Reading a nanobody interface, one mutant at a time

The target is a DksA C4-type domain-containing protein from Methylophaga: MRSDLSDRILKRCPTIFRGAKDERHKNIMSYGFECGSGWFEMLLLLSESIEKIASTMKAEGVDDDKLPLVCQVKEKLGGLRYYIEHGNYEINAMIEEAQQKSFGICDVCGAAGQLRVIEGIYMTRCHEHTRSRAW

The starting binder is a 118-residue nanobody: EVQLVESGGGLVQPGGSLRLSCAASGYTSGLLASGWYRQAPGKGREFVAAILSSGGTDYADSVKGRFTISRDNSKNTVYLQMNSLRAEDTAVYYCAALLGVDRPDEYWGQGTQVTVSS

Computed backbone of the complex, before any changes:
């Protein structure tokens, strides 16, 4: 994902992405979003929803080390993988839904897409981006 | 648990044909794709062919025009028709399935030996 888009998500969701900037506690999110920029809007909406839940938990007195923590966000085999610690039923259900929906969203441009195989590599692309680089 | 069982391998002369089959059994919810890969002695596993649940296909350049992947959904079976076989096609052939719409993963069979030799 383009670094300017990744930085926008990290800035909007500082609680759940608190591990992305900590050099000493090298969370995989320090490498950013390991997926195409076409998933930016989906990932922003998902991440803001989780951030809202995390903010409510913090306001209720949950210690920072027990708040939801995103460890890695990547593409694998054409689909979204969104790994979180200290999730709950609601958070995990939102993540599962987003992972399923990712197979309908072009990872280049965010338009409607479908799973494709190109030279043995699985990816989710619209018709126009079947040959494009993703990330 | 998903089990993939390859069959149809064997010894064949150059220029001959074989048809590989891959039967899937067990839990197959959320099938996204099926494919064939091969591994020659001392080499890494290489892509041969894939077929998507949507029907789209892809082939390695080395097998285009000679190999055809197909699927029979009624039998839950994927086929690889191999024509004009060459010595370089000698390998263990593996079936693979891409399963799990929410968390995709690849599942593999045990392999079937194909030997192309005079």
């Amino acid at each position: 994902m383009r670094s300017d888009l990744s930085d926008r998500i990290l800035k909007r969701c500082p609680t759940i992405f608190r591990g992305a900037k900590d050099e000493r506690h090298k969370n995989i999110m320090s490498y950013g979003f390991e997926c195409g920029s076409g998933w930016f809007e989906m990932l922003l909406l998902l991440s803001e929803s989780i951030e809202k839940i995390a903010s409510t938990m913090k306001a209720e007195g949950v210690d920072d080390d027990k708040l939801p923590l995103v460890c890695q966000v990547k593409e694998k085999l054409g689909g979204l993988r969104y790994y979180i610690e200290h999730g709950n039923y609601e958070i995990n259900a939102m993540i599962e839904e987003a992972q399923q929906k990712s197979f309908g969203i072009c990872d280049v441009c965010g338009a409607a897409g479908q799973l494709r195989v190109i030279e043995g590599i699985y990816m989710t692309r619209c018709h126009e981006h079947t040959r494009s680089r993703a990330w | 648990e998903v089990q993939l069982v390859e069959s149809g391998g064997g010894l064949v002369q150059p220029g001959g044909s074989l048809r590989l089959s891959c039967a899937a059994s067990g839990y197959t919810s959320g099938l996204l794709a099926s494919g064939w890969y091969r591994q020659a002695p001392g080499k890494g596993r290489e892509f041969v062919a894939a077929i998507l649940s949507s029907g789209g296909t892809d082939y390695a350049d080395s097998v285009k025009g000679r190999f055809t992947i197909s699927r029979d959904n009624s039998k839950n079976t994927v086929y690889l028709q191999m024509n004009s076989l060459r010595a370089e096609d000698t390998a263990v052939y593996y079936c693979a399935a891409l399963l799990g719409v929410d968390r995709p993963d690849e599942y593999w069979g045990q392999g079937t030996q194909v030997t192309v030799s005079s």

The site combines target strands carrying Arg81, Leu115 to Ile118 and Tyr122, a helical stretch from Glu96 to Phe103, and loop residues Leu77, Glu119 and Gly120. The binder's CDR2 sits around target Val117, its CDR1 meets Phe103, Leu115 and Tyr122, and its CDR3 reaches from Leu77 to the helix. Numbering is sequential along each chain and follows no antibody scheme.

All structures and binding outcomes here are computed predictions, not measurements. Each mutant is made from, and compared with, the best design so far, called the baseline.

1. Do Ser34Ala and Ser54Asn weaken the interaction? No, predicted binding is essentially unaffected, and the baseline stays. Binder residue 34 only grazes target Tyr122 as either serine or alanine, while residue 54 goes from no stable contact to brushing Gln114.

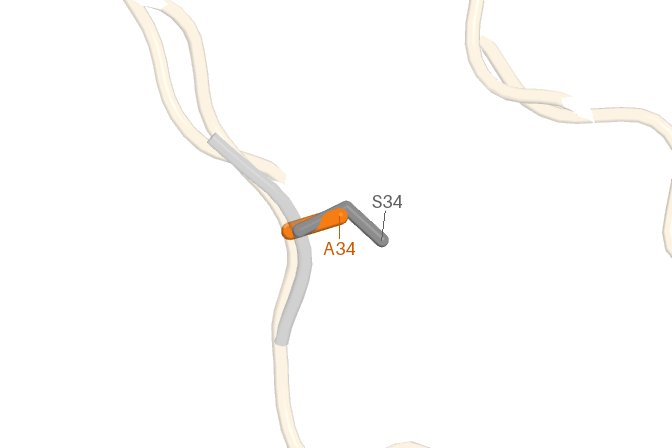
Ser34Ala is shown with the old side chain gray and the new one orange; target residues, blue in other close-ups, are too distant to appear. Here and below, any dashes link polar atoms that lie close in one sampled model; the description keeps to bonds found in a majority of the models.

2. Is Pro104Leu bad news for binding? No, the prediction is neutral, so proline stays. In CDR3, leucine keeps the backbone hydrogen bond to target Arg81 and the packing on Phe103. It also reaches Gly79, without evident benefit.

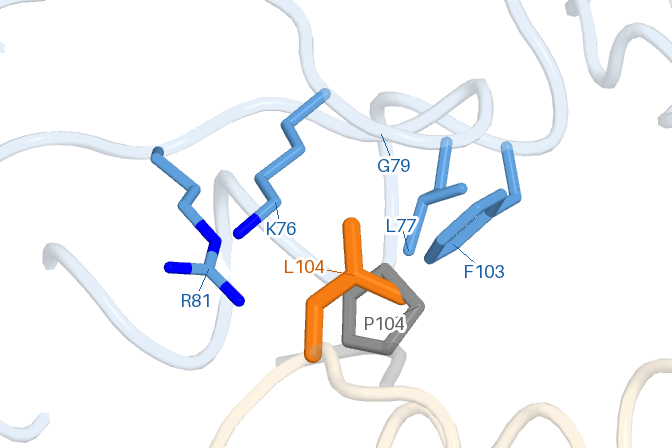
Pro104Leu is shown with target Gly79, Arg81 and Phe103.

3. Should the Ala33Phe, Arg103Tyr mutant keep, gain or lose binding? It is likely to lose a great deal. Binder Ala33 rests against target Tyr122, and binder Arg103 skims Arg81 and Gln99, but the mutant cannot be placed reliably. Phenylalanine may crowd Tyr122, though this pair alone cannot assign blame.

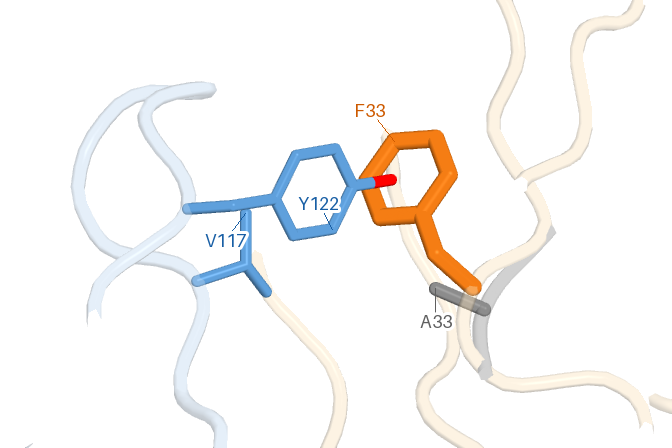
Ala33Phe is overlaid on the baseline pose beside target Val117 and Tyr122.

4. Do Leu52Trp and Val101Tyr weaken the interaction? Yes, predicted binding falls sharply. In CDR2, Leu52 nestles among target Leu115, Arg116, Val117 and Tyr122, whereas binder Val101 hardly reaches Gln100. No convincing complex emerges, perhaps because tryptophan is too bulky for the leucine's space, although the tyrosine could contribute.

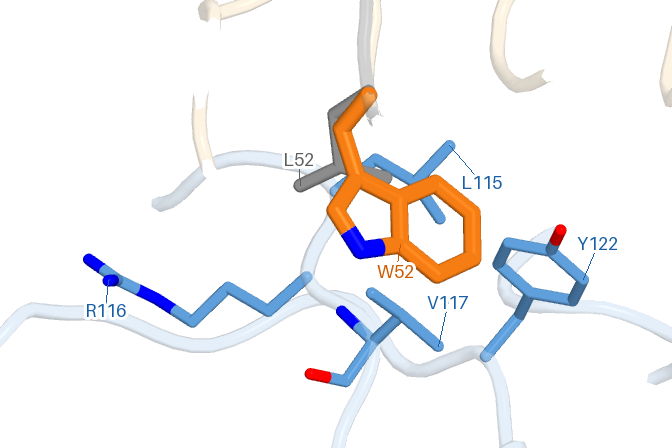
Leu52Trp is overlaid on the baseline pose among target Leu115, Arg116, Val117 and Tyr122.

5. Are Gly100Leu and Arg103Tyr bad news? No, good news: predicted binding rises, and both enter the baseline. Where glycine only brushes target Phe103, binder Leu100 packs against Gln99, Gln100 and Phe103. Binder Tyr103 settles against target Arg81 and Tyr83, replacing a positive charge near that arginine. Either gain could outweigh binder Leu32's lost contact with Leu115. The result also points to Ala33Phe as the likelier problem in mutant 3.

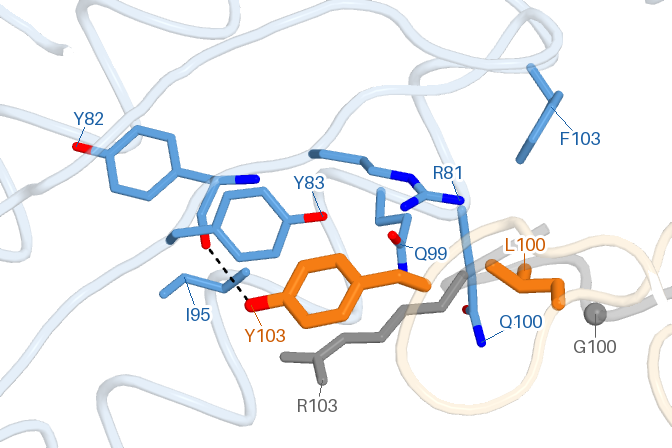
Gly100Leu and Arg103Tyr are shown with target Arg81, Tyr83, Gln99, Gln100 and Phe103.

6. Would Leu100Ile with Tyr103Leu keep, gain or lose binding? It is likely to lose binding. Binder Ile100 retains only target Phe103, and Leu103 retains Arg81 but not Tyr83. Binder Asp102 also loses its backbone hydrogen bond to Gln99. Both replacements are hydrophobic, so shape and reach seem to matter too.

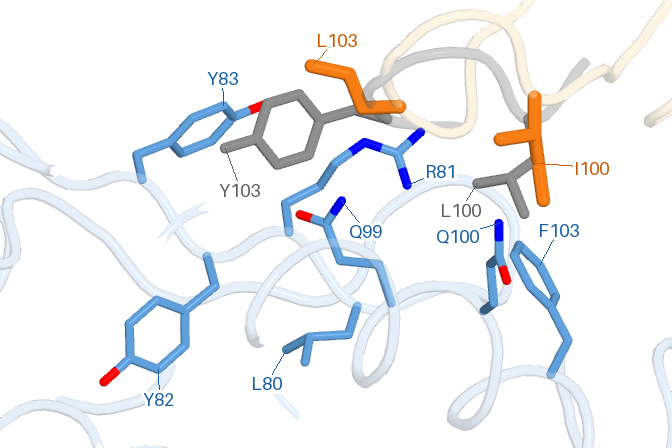
Leu100Ile and Tyr103Leu are shown with target Arg81, Tyr83, Gln99 and Phe103.

7. Does Leu98Val weaken the interaction? Yes, the predicted loss is large. Valine still meets target Leu77 and Tyr122, but farther along CDR3, Asp102 loses its bond to Gln99 and Tyr103 leaves Arg81 and Tyr83. A new salt bridge from binder Asp105 to target Lys76 does not compensate. The shorter side chain may pull the loop out of position.

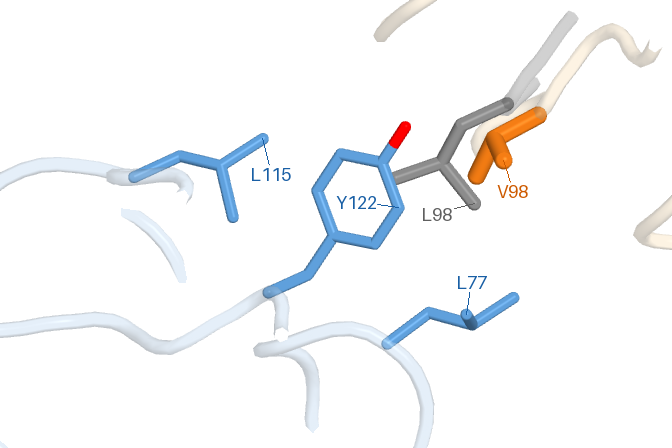
Leu98Val is shown with target Leu77, Leu115 and Tyr122.

8. Is Leu98Asp bad news for binding? Yes, modelled binding suffers badly. Leucine's packing against target Leu77 and Tyr122 gives way to an uncertain placement of the binder. Burying a carboxylate against these largely nonpolar side chains probably costs too much, since it must shed water.

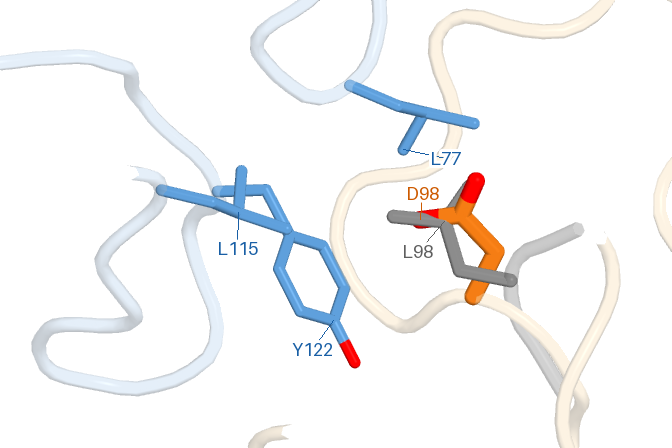
Leu98Asp is overlaid on the baseline pose beside target Leu77, Leu115 and Tyr122.

9. What should happen to binding with Leu32His and Leu52Trp? It is likely to drop steeply. Binder Leu32 normally touches target Phe103 and Leu52 fills the patch around Val117, but this mutant has no dependable bound arrangement. Suspicion of tryptophan grows, though it is again paired, this time with a more polar residue at 32.

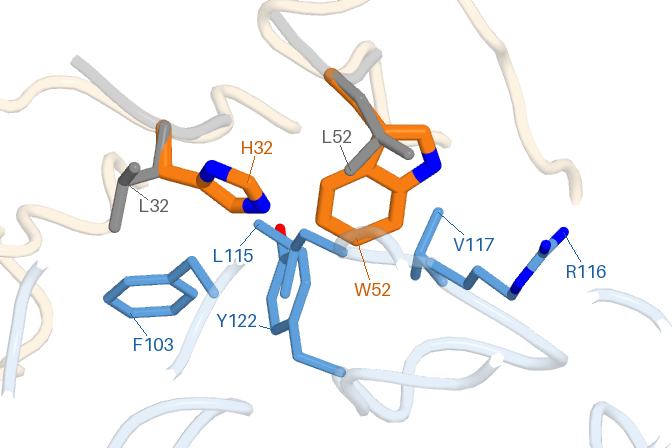
Leu32His and Leu52Trp are overlaid on the baseline pose near target Phe103, Leu115, Val117 and Tyr122.

10. Does Leu52Asp weaken the interaction? Yes, it is predicted to weaken it greatly. The binder no longer docks convincingly, and here position 52 alone is responsible. Charged aspartate is presumably a poor substitute for leucine against target Leu115, Val117 and Tyr122, even with Arg116 nearby.

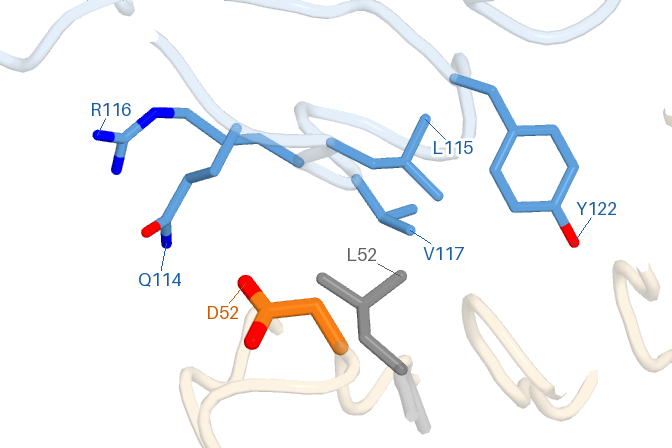
Leu52Asp is shown with target Leu115, Arg116, Val117 and Tyr122.

11. Is Pro104Met bad news? Yes, predicted binding suffers. Proline contacts target Gly79, Arg81 and Phe103 and bonds to Arg81 through its backbone, while methionine merely grazes Lys76. Binder Asp102 and Tyr103 also let go of Gln99 and Tyr83, respectively, suggesting that the loop shifts.

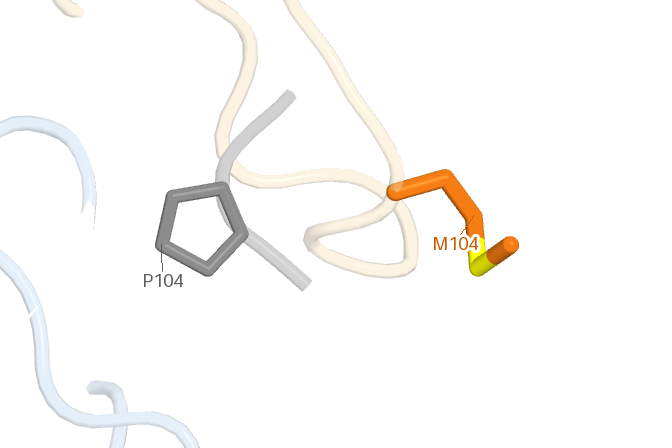
Pro104Met is shown with the old binder overlaid on the new pose and no target residue close enough to draw.

12. Should Asp58Asn with Asp105Gly keep, gain or lose binding? A heavy loss is expected. Binder Asp58 hydrogen-bonds to the backbone of target Glu119 and Gly120, and asparagine keeps only the Glu119 bond. Glycine at 105 removes a salt bridge to target Arg81, and neighbouring CDR3 packing loosens. Two polar anchors are disturbed together, so their shares are unknown.

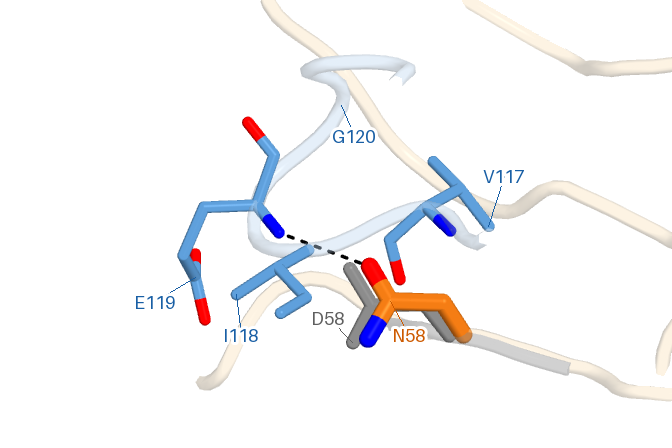
Asp58Asn is shown with target Val117, Ile118, Glu119 and Gly120.

13. Do Ala33Gly and Pro104Ala weaken the interaction? No, computed binding is about the same, and neither is adopted. Gly33 nearly loses touch with target Tyr122, while Ala104 packs less widely than proline but keeps Phe103 and the backbone bond to Arg81. Elsewhere, binder Leu32 regains Leu115, and binder Tyr37 bonds to the Gly120 backbone.

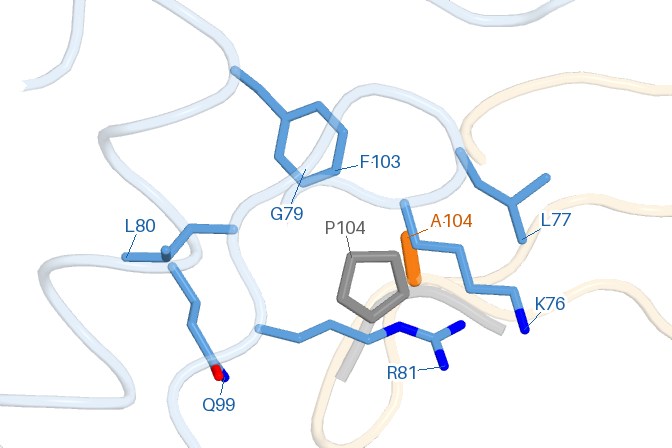
Pro104Ala is shown with target Gly79, Arg81 and Phe103.

14. Is Ser34Lys bad news for binding? Yes, predicted binding suffers severely. Serine's faint contact with target Tyr122 disappears, lysine finds no stable partner, and binder Tyr103 loses Tyr83. These small changes do not explain so large a drop.

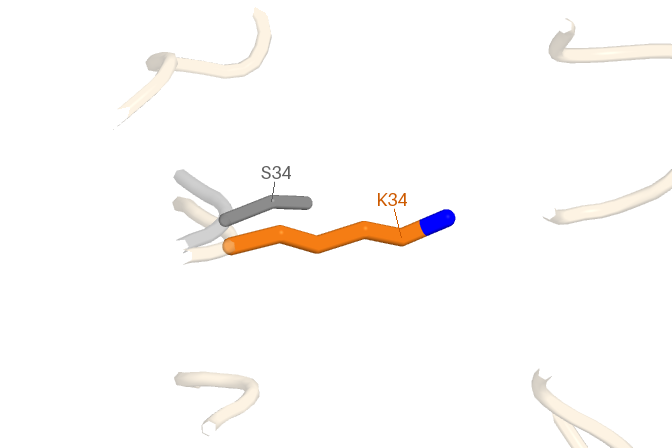
Ser34Lys is shown with no target residue close enough to draw.

15. Would Asp58Leu with Pro104Ala keep, gain or lose binding? It is likely to lose a lot. Leu58 lies against target Arg116 and Val117, but its side chain cannot hydrogen-bond to the Glu119 and Gly120 backbone, and packing by binder Phe47, Ala50 and Leu52 is disturbed. Ala104 still holds target Arg81 and Phe103, which casts suspicion on position 58.

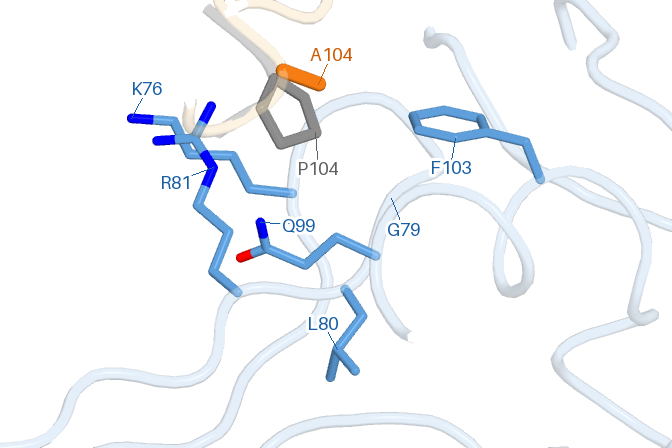
Pro104Ala is shown near target Leu80, Arg81, Gln99 and Phe103.

16. Does Pro104Ala alone weaken the interaction? No, the modelled interaction tightens, and alanine joins the baseline. It keeps the backbone bond to target Arg81 and contact with Phe103, while giving up packing on Gly79 and Arg81. The contacts do not explain the gain, though releasing proline's backbone constraint may help. By comparison, Ala33Gly appears to cancel this benefit in mutant 13, and Asp58Leu accounts for the loss in mutant 15.

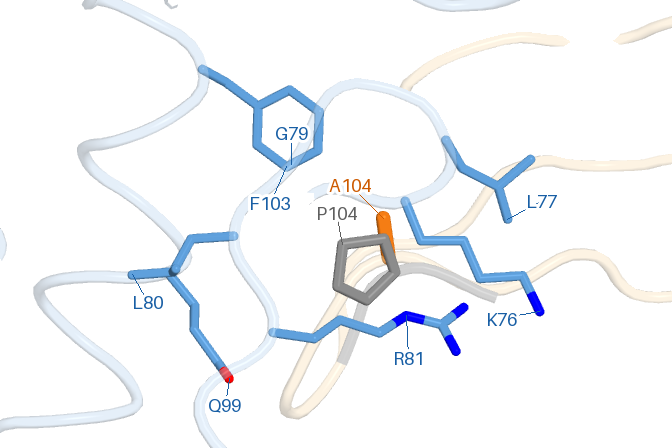
Pro104Ala is shown beside target Leu77, Gly79, Arg81 and Phe103.

17. Are Val101Leu and Asp102Asn bad news? No, predicted binding rises, and both are kept. Asn102 removes a negative charge beside target Glu96 and packs against it, retaining the backbone bond to Gln99 and adding a side-chain bond. Binder Tyr103 now reaches Gln99 too. Residue 101 makes no lasting contact either way, so asparagine is the likelier cause, though it is not tested alone.

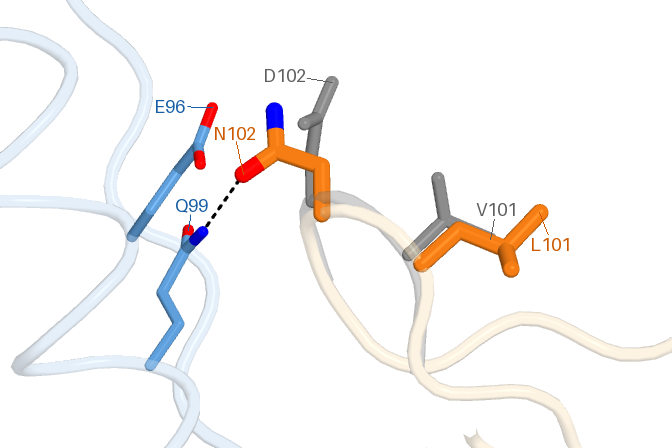
Val101Leu and Asp102Asn are shown with target Glu96 and Gln99.

The best design carries Gly100Leu, Val101Leu, Asp102Asn, Arg103Tyr and Pro104Ala, all in CDR3, and is predicted to bind far better than the start: EVQLVESGGGLVQPGGSLRLSCAASGYTSGLLASGWYRQAPGKGREFVAAILSSGGTDYADSVKGRFTISRDNSKNTVYLQMNSLRAEDTAVYYCAALLLLNYADEYWGQGTQVTVSS

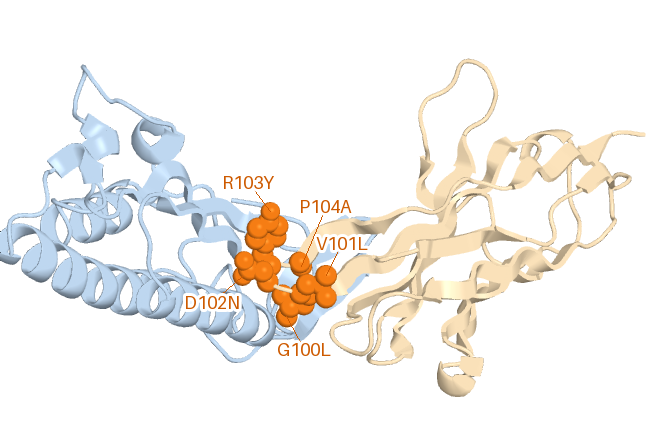
The final complex is shown with the target pale blue, the binder pale orange and the substituted side chains as orange spheres.

For this target, the predictions favor hydrophobic anchors of the right size: binder Leu52 in the patch around target Val117, Leu98 against Leu77 and Tyr122, and a small Ala33 beside Tyr122. They also favor aspartate at binder position 58 to hold the backbone of target Glu119 and Gly120, and possibly at 105 to pair with Arg81.

Along the rest of CDR3, they favor leucine at 100 against the target helix, a neutral hydrogen-bonding residue at 102 near Glu96 and Gln99, an aromatic ring at 103 against Arg81 and Tyr83, and alanine at 104 with its backbone bond intact.

They disfavor aspartate at binder position 52 or 98, a shorter side chain at 98, leucine at 58, lysine at 34 and methionine at 104. Bulky aromatics at 33 and 52 also look unfavorable, although that evidence comes only from paired substitutions.